Side-chain choices in a nanobody against an AraC family regulator

The target, an AraC family transcriptional regulator from Chitinophagaceae (possibly a single domain): MAAEAHISPSHYAALFKKKTGYSPLEYFNHIKVQKACQYLHFTNLQVKEIAYKLGINDPHYFSRFFSNLMGVSPLEYRKRKH

The starting binder, a nanobody numbered sequentially along its chain: QVQLVESGGGLVQAGDSLRLACAASGITDSIRSVGWFRQAPGKEREYIARIDWRDGSTYYADSVKGRYTISRDNAKNTAYLQMNSLKPEDTANYYCAAANIPVRGTSADLYLYWGQGTQVTVSS

Computed backbone of the complex, before any changes:
């Protein structure tokens, strides 16, 4: 993305953050967590399976990031009454 | 499986106030963020404001800061947008949107559930 626009990666990241309120990495991780919420809610997939479907090779990293963002673990999120 | 229905739009005169409501139904316990967007004819959809369903924190676009207030009624699963000192430039279709995640940015892509919109028309 930055290379196609002929701007430096750091300049692109600053513009992206100003426009969206997130670094590019933060932004895509937020999208992945929201997709994870859908999988947790509507399927019986294991947490590691969800991580792999989202392109995350480390399920422990995924679970930590999910918990830091959401305030609950993926399994606790699934067990909530909705 | 969250449904959002906006209400409260209509025709008003410049300087008037108007209160929009966004009633949520379905699996409402999954809602973490509710935001308002608007789209004027021929323009891109514009972020207005959002409220965090858990901690009540709010964030406003600069274009409406000081004139609009977002709030919620937890018992009714409803968000409100109070719009004061309306201008013809505020004429737009207003949409509420909801996400399962905390959202502090302005991107519509972070919201999964969208209402059908309510039209606000401000005449001079």
């Amino acid at each position: 993305m930055a290379a196609e626009a002929h701007i430096s990666p750091s300049h692109y990241a600053a513009l992206f953050k100003k426009k969206t309120g997130y670094s590019p990495l933060e932004y895509f991780n937020h999208i992945k967590v929201q997709k994870a919420c859908q999988y947790l809610h509507f399927t019986n997939l294991q947490v590691k399976e969800i991580a792999y479907k989202l392109g995350i090779n480390d399920p422990h990293y995924f679970s930590r990031f999910f918990s830091n963002l959401m305030g609950v673990s993926p399994l606790e999120y699934r067990k909530r009454k909705h | 499986q969250v449904q959002l229905v906006e209400s409260g739009g209509g025709l008003v005169q410049a300087g008037d106030s108007l209160r929009l409501a966004c009633a949520a139904s379905g699996i409402t316990d999954s809602i973490r963020s509710v935001g308002w967007f608007r789209q004027a004819p021929g323009k891109e959809r514009e972020y207005i404001a959002r409220i965090d369903w858990r901690d009540g924190s709010t964030y406003y676009a600069d274009s409406v800061k000081g004139r609009y207030t977002i709030s919620r009624d937890n018992a009714k699963n409803t968000a409100y947008l109070q719009m004061n000192s309306l201008k013809p430039e505020d004429t737009a279709n207003y949409y509420c949107a909801a996400a399962n995640i905390p959202v502090r940015g302005t991107s519509a892509d972070l919201y999964l559930y969208w209402g059908q919109g309510t039209q606000v028309t401000v005449s001079s």

The site was mostly helical. Target H30, V33, Q34, C37, L69 and M70 lay at its center, with T20, Y22, E26 and Y27 on one flank and Q38, H41 and F42 on the other. The binder's CDR3 supplied most contacts. All structures and binding outcomes here were computed, and none was measured.

1. It seemed that the R32→F, L110→I, L112→Q variant was predicted to bind less strongly than the running best, then the starting design. In CDR3, L110 had packed against target Y22 and Y27, and L112 against target Q38, while R32 in CDR1 only grazed the surface. No reliable pose emerged, but reshaping one leucine and making the other polar may have loosened the packing.

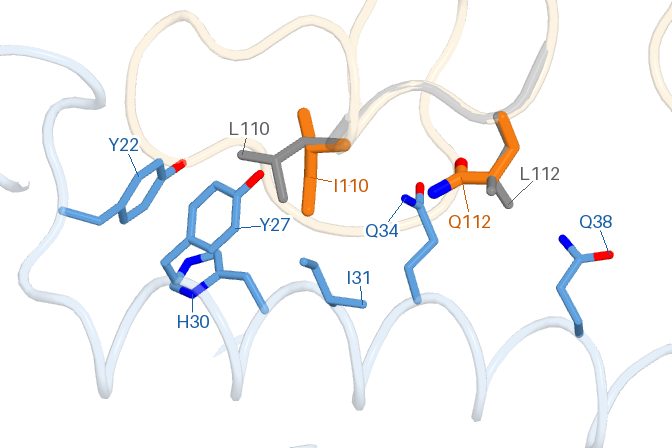
L110→I and L112→Q overlaid on the earlier pose near target Y22, Y27 and Q38, with old side chains gray, new ones orange and target residues blue. Dashes in these pictures mark polar contacts in a single prediction; some don't hold up in repeat predictions, and the text doesn't count them.

2. The R54→H, A99→H, Y113→G variant was expected to lose much affinity. R54 in CDR2 had hydrogen-bonded to the backbone of target M70, and Y113 to target Q38. Histidine has less reach than arginine, glycine has no side chain, and H99 added bulk near target Q34. Any of these could have mattered, as the complex could not be modelled with confidence.

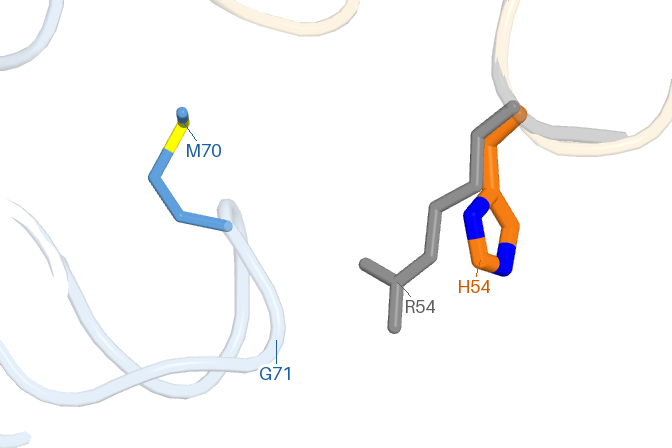
R54→H overlaid on the earlier pose beside target M70 and G71.

3. Honestly, the I27→F, I101→V, S107→E mutant looked like a large step backward in predicted binding. I101 had nestled among target H30, V33, Q34 and M70, and the shorter valine may have underfilled that space. However, I27's packing on target H41 and S107's hydrogen bond to target Y27 were also at stake, and no dependable pose separated these possibilities.

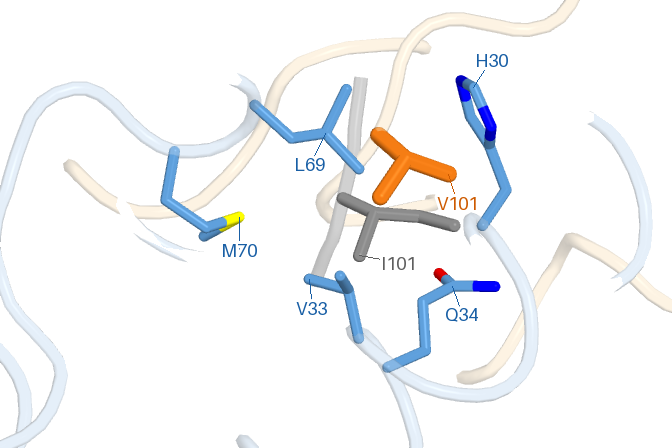
I101→V among target H30, V33, Q34, L69 and M70.

4. It seemed that N100→S, L110→F and Y111→R, placed in the running best, were very unfavorable to predicted binding. N100 had touched target C37 and hydrogen-bonded to Q34 and Q38, whereas Y111 made little contact. The new arrangement was uncertain. Serine may have been too small, or phenylalanine too bulky for L110's place against the target tyrosines.

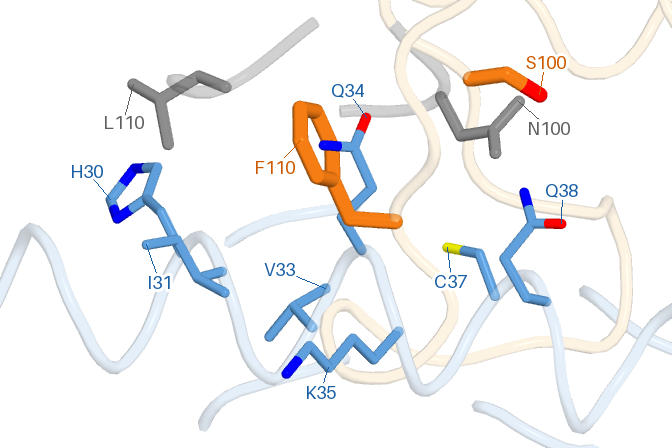
L110→F and N100→S overlaid on the earlier pose near target H30, Q34, C37 and Q38.

5. Consider D29→W, I101→R and L110→Q. Relative to the running best, computed affinity was sharply lowered. D29 had only brushed the target's C-terminal tail, but I101 and L110 were central nonpolar contacts. Burying charged or polar groups costs them their water, a plausible explanation that the lack of a convincing pose left untested.

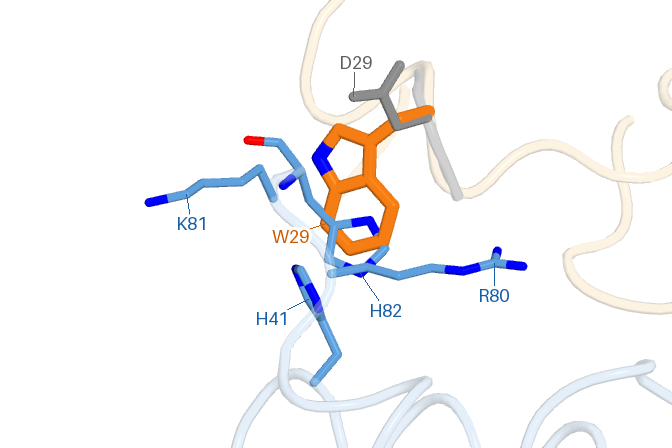
D29→W overlaid on the earlier pose near target H41, R80, K81 and H82.

6. The predicted consequence of R32→L, R104→V and L112→S was greatly weakened binding. R104 had lain against target Y22 and formed a salt bridge with E26, which valine cannot make. Serine offered less surface than L112 had presented to target Q38. The variant was not placed reliably, so these remained possible causes only.

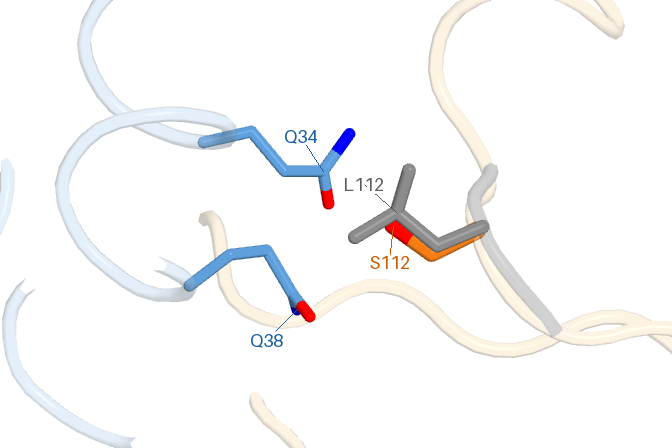
L112→S overlaid on the earlier pose beside target Q34 and Q38.

7. It seemed that the I101→R, Y111→I, L112→I variant bound far less strongly than the running best in the model. Again there was no trustworthy pose. Y111 had scarcely met the target, and isoleucine kept position 112 nonpolar, so suspicion fell mainly on the long, charged arginine beside target V33 and M70.

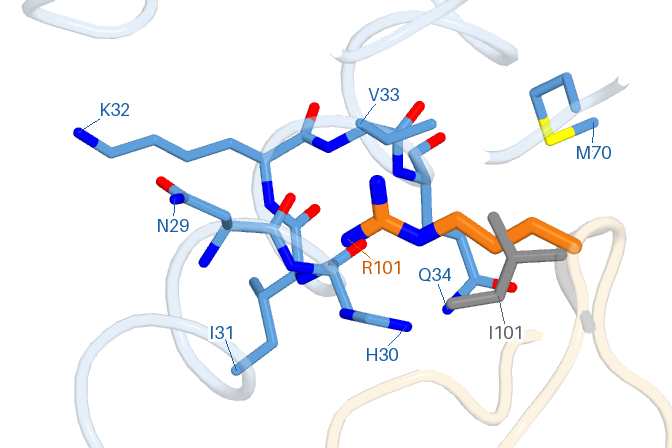
I101→R overlaid on the earlier pose among target H30, V33, Q34 and M70.

8. The S30→I, N100→L, D109→E variant was expected to gain much affinity. In CDR1, S30 had hardly touched the target, whereas I30 packed on target H41. L100 gave up the hydrogen bond to target Q38, but kept its backbone bond to Q34 and packed on both Q34 and C37. Position 109 lost its hydrogen bond to target Y27, and binder T106 lost its backbone bond to target T20. Added nonpolar packing apparently outweighed those losses, though no mutation was isolated. This candidate became the running best.

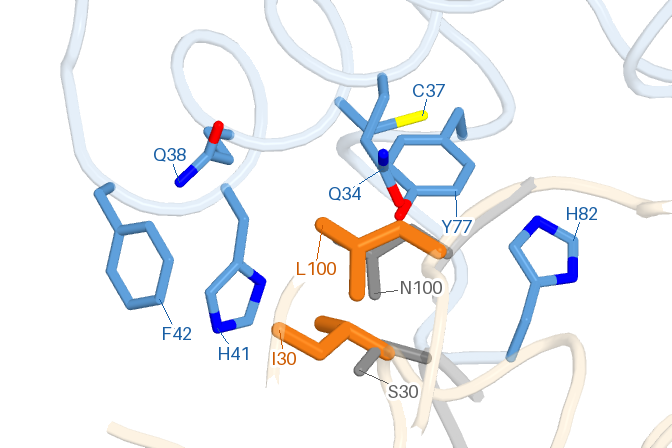
N100→L and S30→I near target Q34, C37, Q38 and H41.

9. Honestly, the A99→T, R104→F, Y113→W mutant looked like a step backward in modelled binding. T99 gained a hydrogen bond to target Q34, F104 kept the backbone bond to target Y22, and W113 remained peripheral. Despite some new contacts elsewhere, binder I27 left target H41, and L100 lost both its packing and its backbone bond to target Q34. That central disturbance may have cost more than the additions returned.

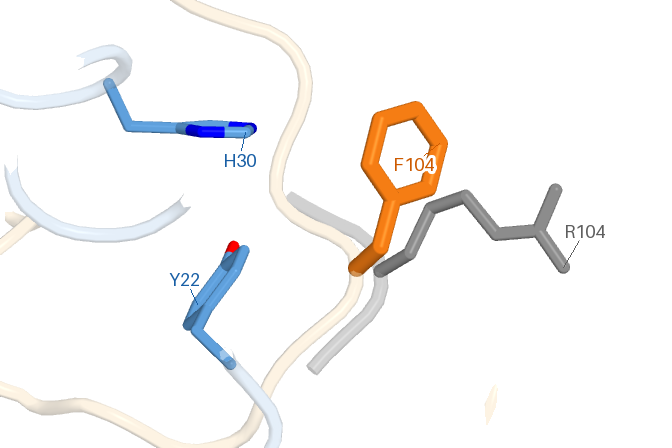
R104→F beside target Y22 and H30.

10. It seemed that R32→S, A99→P and P102→L, placed in the running best, were highly unfavorable to predicted binding. Of the original residues, only P102 had made firm contact, against target L69. Proline restricts the backbone, so removing one and adding another may have reshaped CDR3, although no credible pose was available to show it.

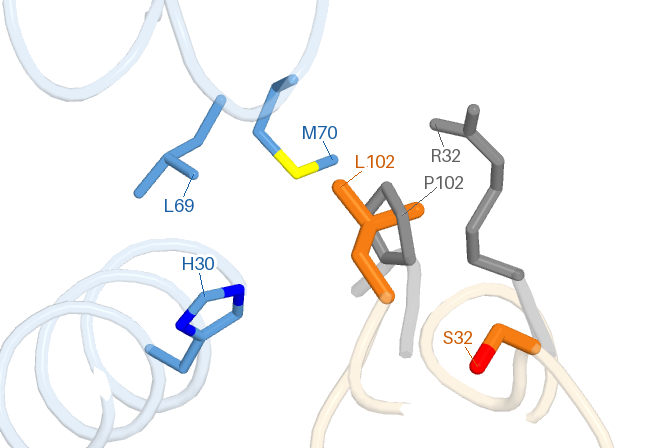
P102→L and R32→S near target H30, L69 and M70.

11. Consider I101→F, E109→L and L112→A. Computed affinity fell far below that of the running best, and the binder's position was unresolved. Phenylalanine kept position 101 nonpolar, but its rigid ring may not have fitted among target H30, V33, L69 and M70. Alanine also removed most of the side chain that had rested on target Q34 and Q38.

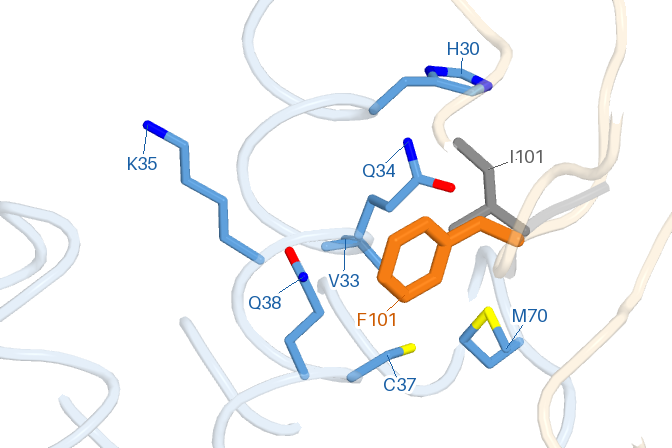
I101→F overlaid on the earlier pose among target H30, V33, Q34 and M70.

12. The predicted consequence of I27→D, I30→V and T106→A was strengthened binding. Position 27 shifted from target H41 to F42, while the smaller V30 still packed on H41. Position 106 only skimmed target T20 before and after, and binder L100 gained packing on target Q38. Less bulk in CDR1 may have let the binder settle better, though the contacts did not establish this. These mutations were carried forward into the new running best.

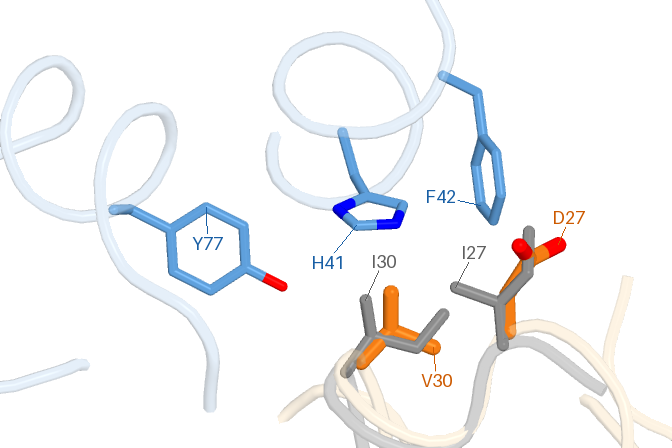
I30→V and I27→D near target H41, F42 and Y77.

13. It seemed that the S107→I, L112→I, Y113→N variant was predicted to bind about as strongly as the running best, which was retained. I107 turned a glancing contact into packing on target T20 and Y27, I112 still lay on target Q34 and Q38, and N113 had no lasting contact. These positions appeared to have some latitude, unless gains and losses cancelled. The tolerance of I112 also pointed toward R101 as the difficulty in candidate 7.

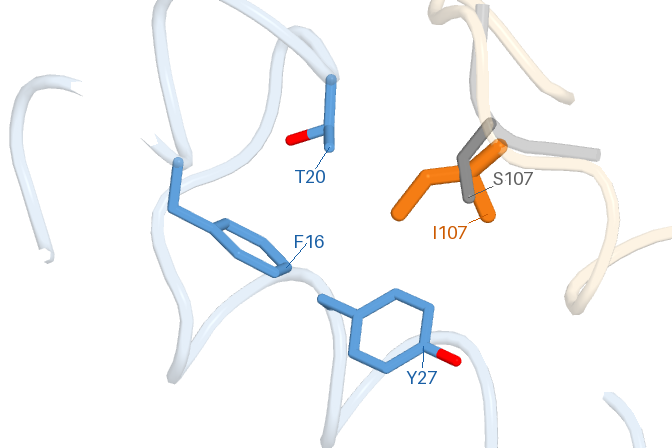
S107→I beside target F16, T20 and Y27.

14. The V30→I, P102→I, Y113→H variant was expected to lose much of its affinity, and it yielded no reliable pose. Isoleucine at 30 had already packed on target H41 in candidate 8, and Y113 was by now marginal. Losing the proline against target L69 was therefore the likeliest cause, echoing candidate 10.

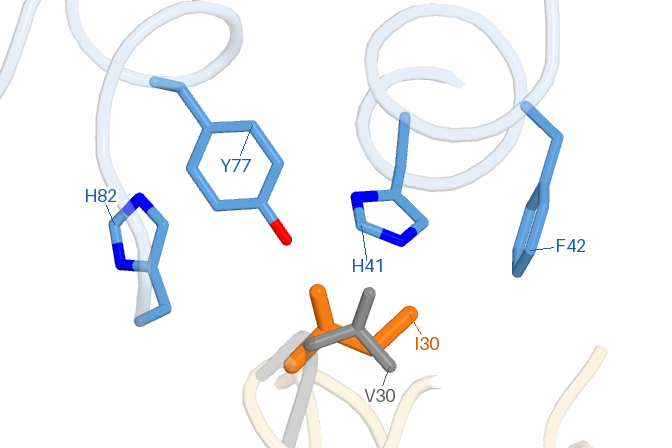
V30→I near target H41, F42, Y77 and H82.

15. Honestly, the G105→Y, S107→E, Y113→H mutant looked like a setback for predicted binding. Y105 packed on target G21 and Y22, and E107 on target T20 and Y27, where the old residues had made only light contact. H113 made no stable contact, and binder L100 lost its packing on target Q38. Extra bulk on one flank may have shifted the loop at the other.

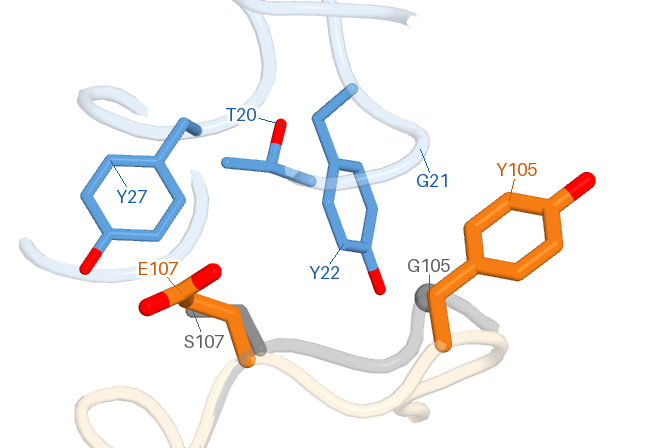
S107→E and G105→Y beside target T20, G21, Y22 and Y27.

16. It seemed that D27→N, I101→R and Y113→R, placed in the running best, were strongly unfavorable to computed binding. D27 had rested on target F42, and Y113 had barely reached it. As in candidates 5 and 7, arginine replaced the central isoleucine and no convincing pose followed. That recurrence with different accompanying mutations suggested that this largely nonpolar patch did not accommodate arginine.

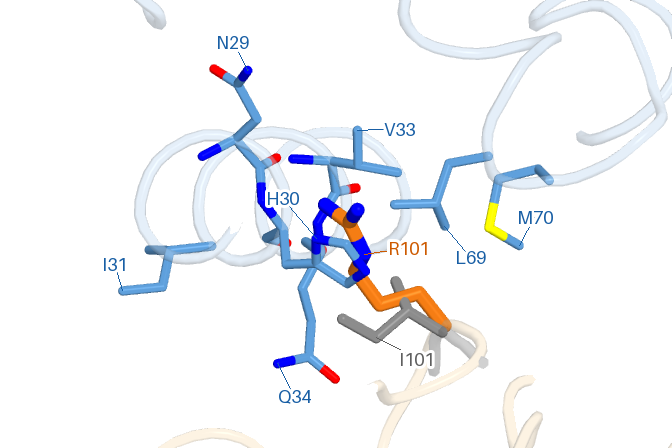
I101→R overlaid on the earlier pose among target H30, V33, L69 and M70.

17. Consider D27→K, G105→L and L112→Y. Relative to the running best, predicted affinity was greatly lowered. K27 still touched target F42, L105 gained packing on target T20 and G21, and binder E109 hydrogen-bonded to target Y27. Y112 kept contact with target Q38 but lost Q34. These changes hardly explained so large a drop, though the charge reversal or the loss of glycine's flexibility may have contributed.

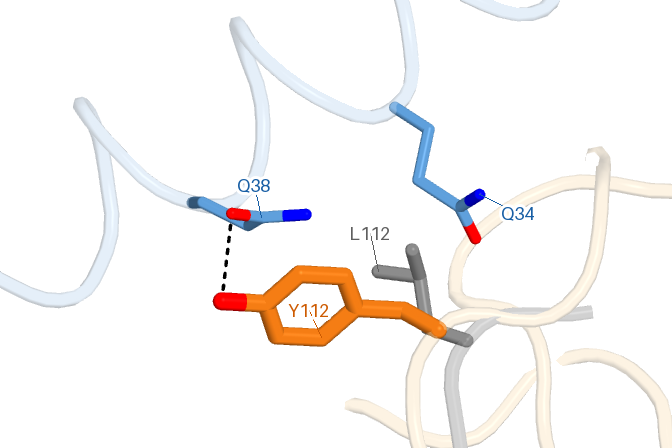
L112→Y beside target Q34 and Q38.

18. The predicted consequence of D29→S, L100→F and G105→N was much weaker binding. F100 retained its backbone bond to target Q34 and its packing on C37 and Q38, but traded packing on Q34 for F42. Binder D27 lost contact with F42, perhaps displaced by the ring. S29 gave up D29's contact with target K81, a potentially favorable pairing of charges, while N105 reached target G21.

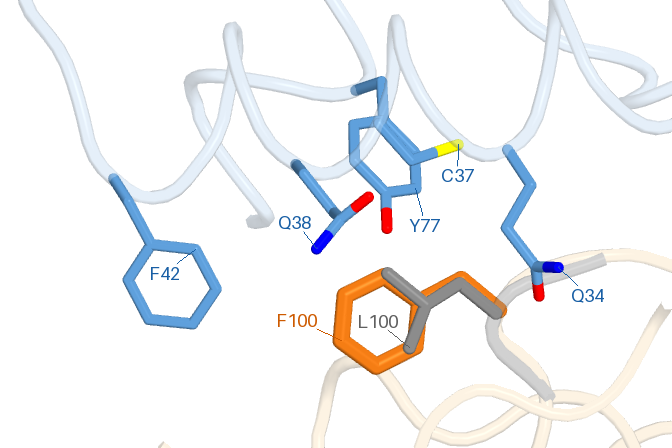
L100→F among target Q34, C37, Q38, F42 and Y77.

The best design overall was candidate 12: QVQLVESGGGLVQAGDSLRLACAASGDTDVIRSVGWFRQAPGKEREYIARIDWRDGSTYYADSVKGRYTISRDNAKNTAYLQMNSLKPEDTANYYCAAALIPVRGASAELYLYWGQGTQVTVSS

It differed from the start by I27→D, S30→V, N100→L, T106→A and D109→E. Its predicted binding was far better, with moderate confidence in the modelled interface.

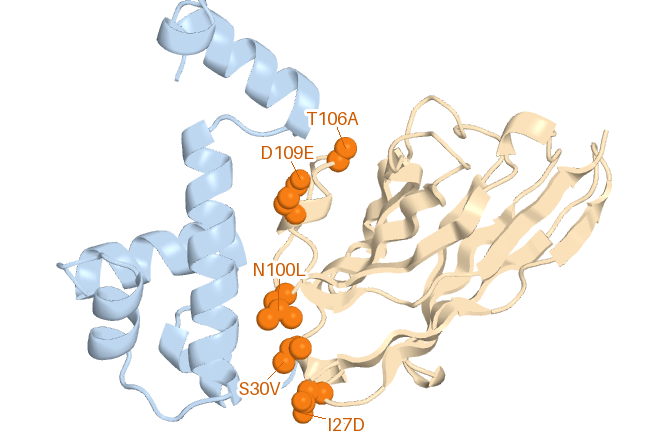
The final complex, with the target pale blue, the binder pale orange and side chains that differ from the start as orange spheres.

Since mutations always came in groups, the lessons for single positions were inferences. The predictions favored a CDR3 core of medium-sized aliphatic side chains: L100 on target Q34, C37 and Q38, I101 among target H30, V33, Q34, L69 and M70, and L110 on target Y22, Y27 and H30. Binder L100 and L110 also made backbone hydrogen bonds to target Q34. They favored P102 against target L69, and leucine or isoleucine at 112 against target Q34 and Q38.

Around that core, the favored design placed a small branched residue, V30, on target H41. Its D27 met target F42, D29 met K81, R104 met Y22 and E109 met Y27. Binder positions 107 and 113 allowed some variation.

The predictions argued against arginine or a change of size at 101, aromatic rings at 100, 110 or 112, and replacing P102 or G105. Added contacts near target T20 and G21 never brought a predicted gain, whereas the improved candidates packed more fully along the target helix running from Q34 to H41.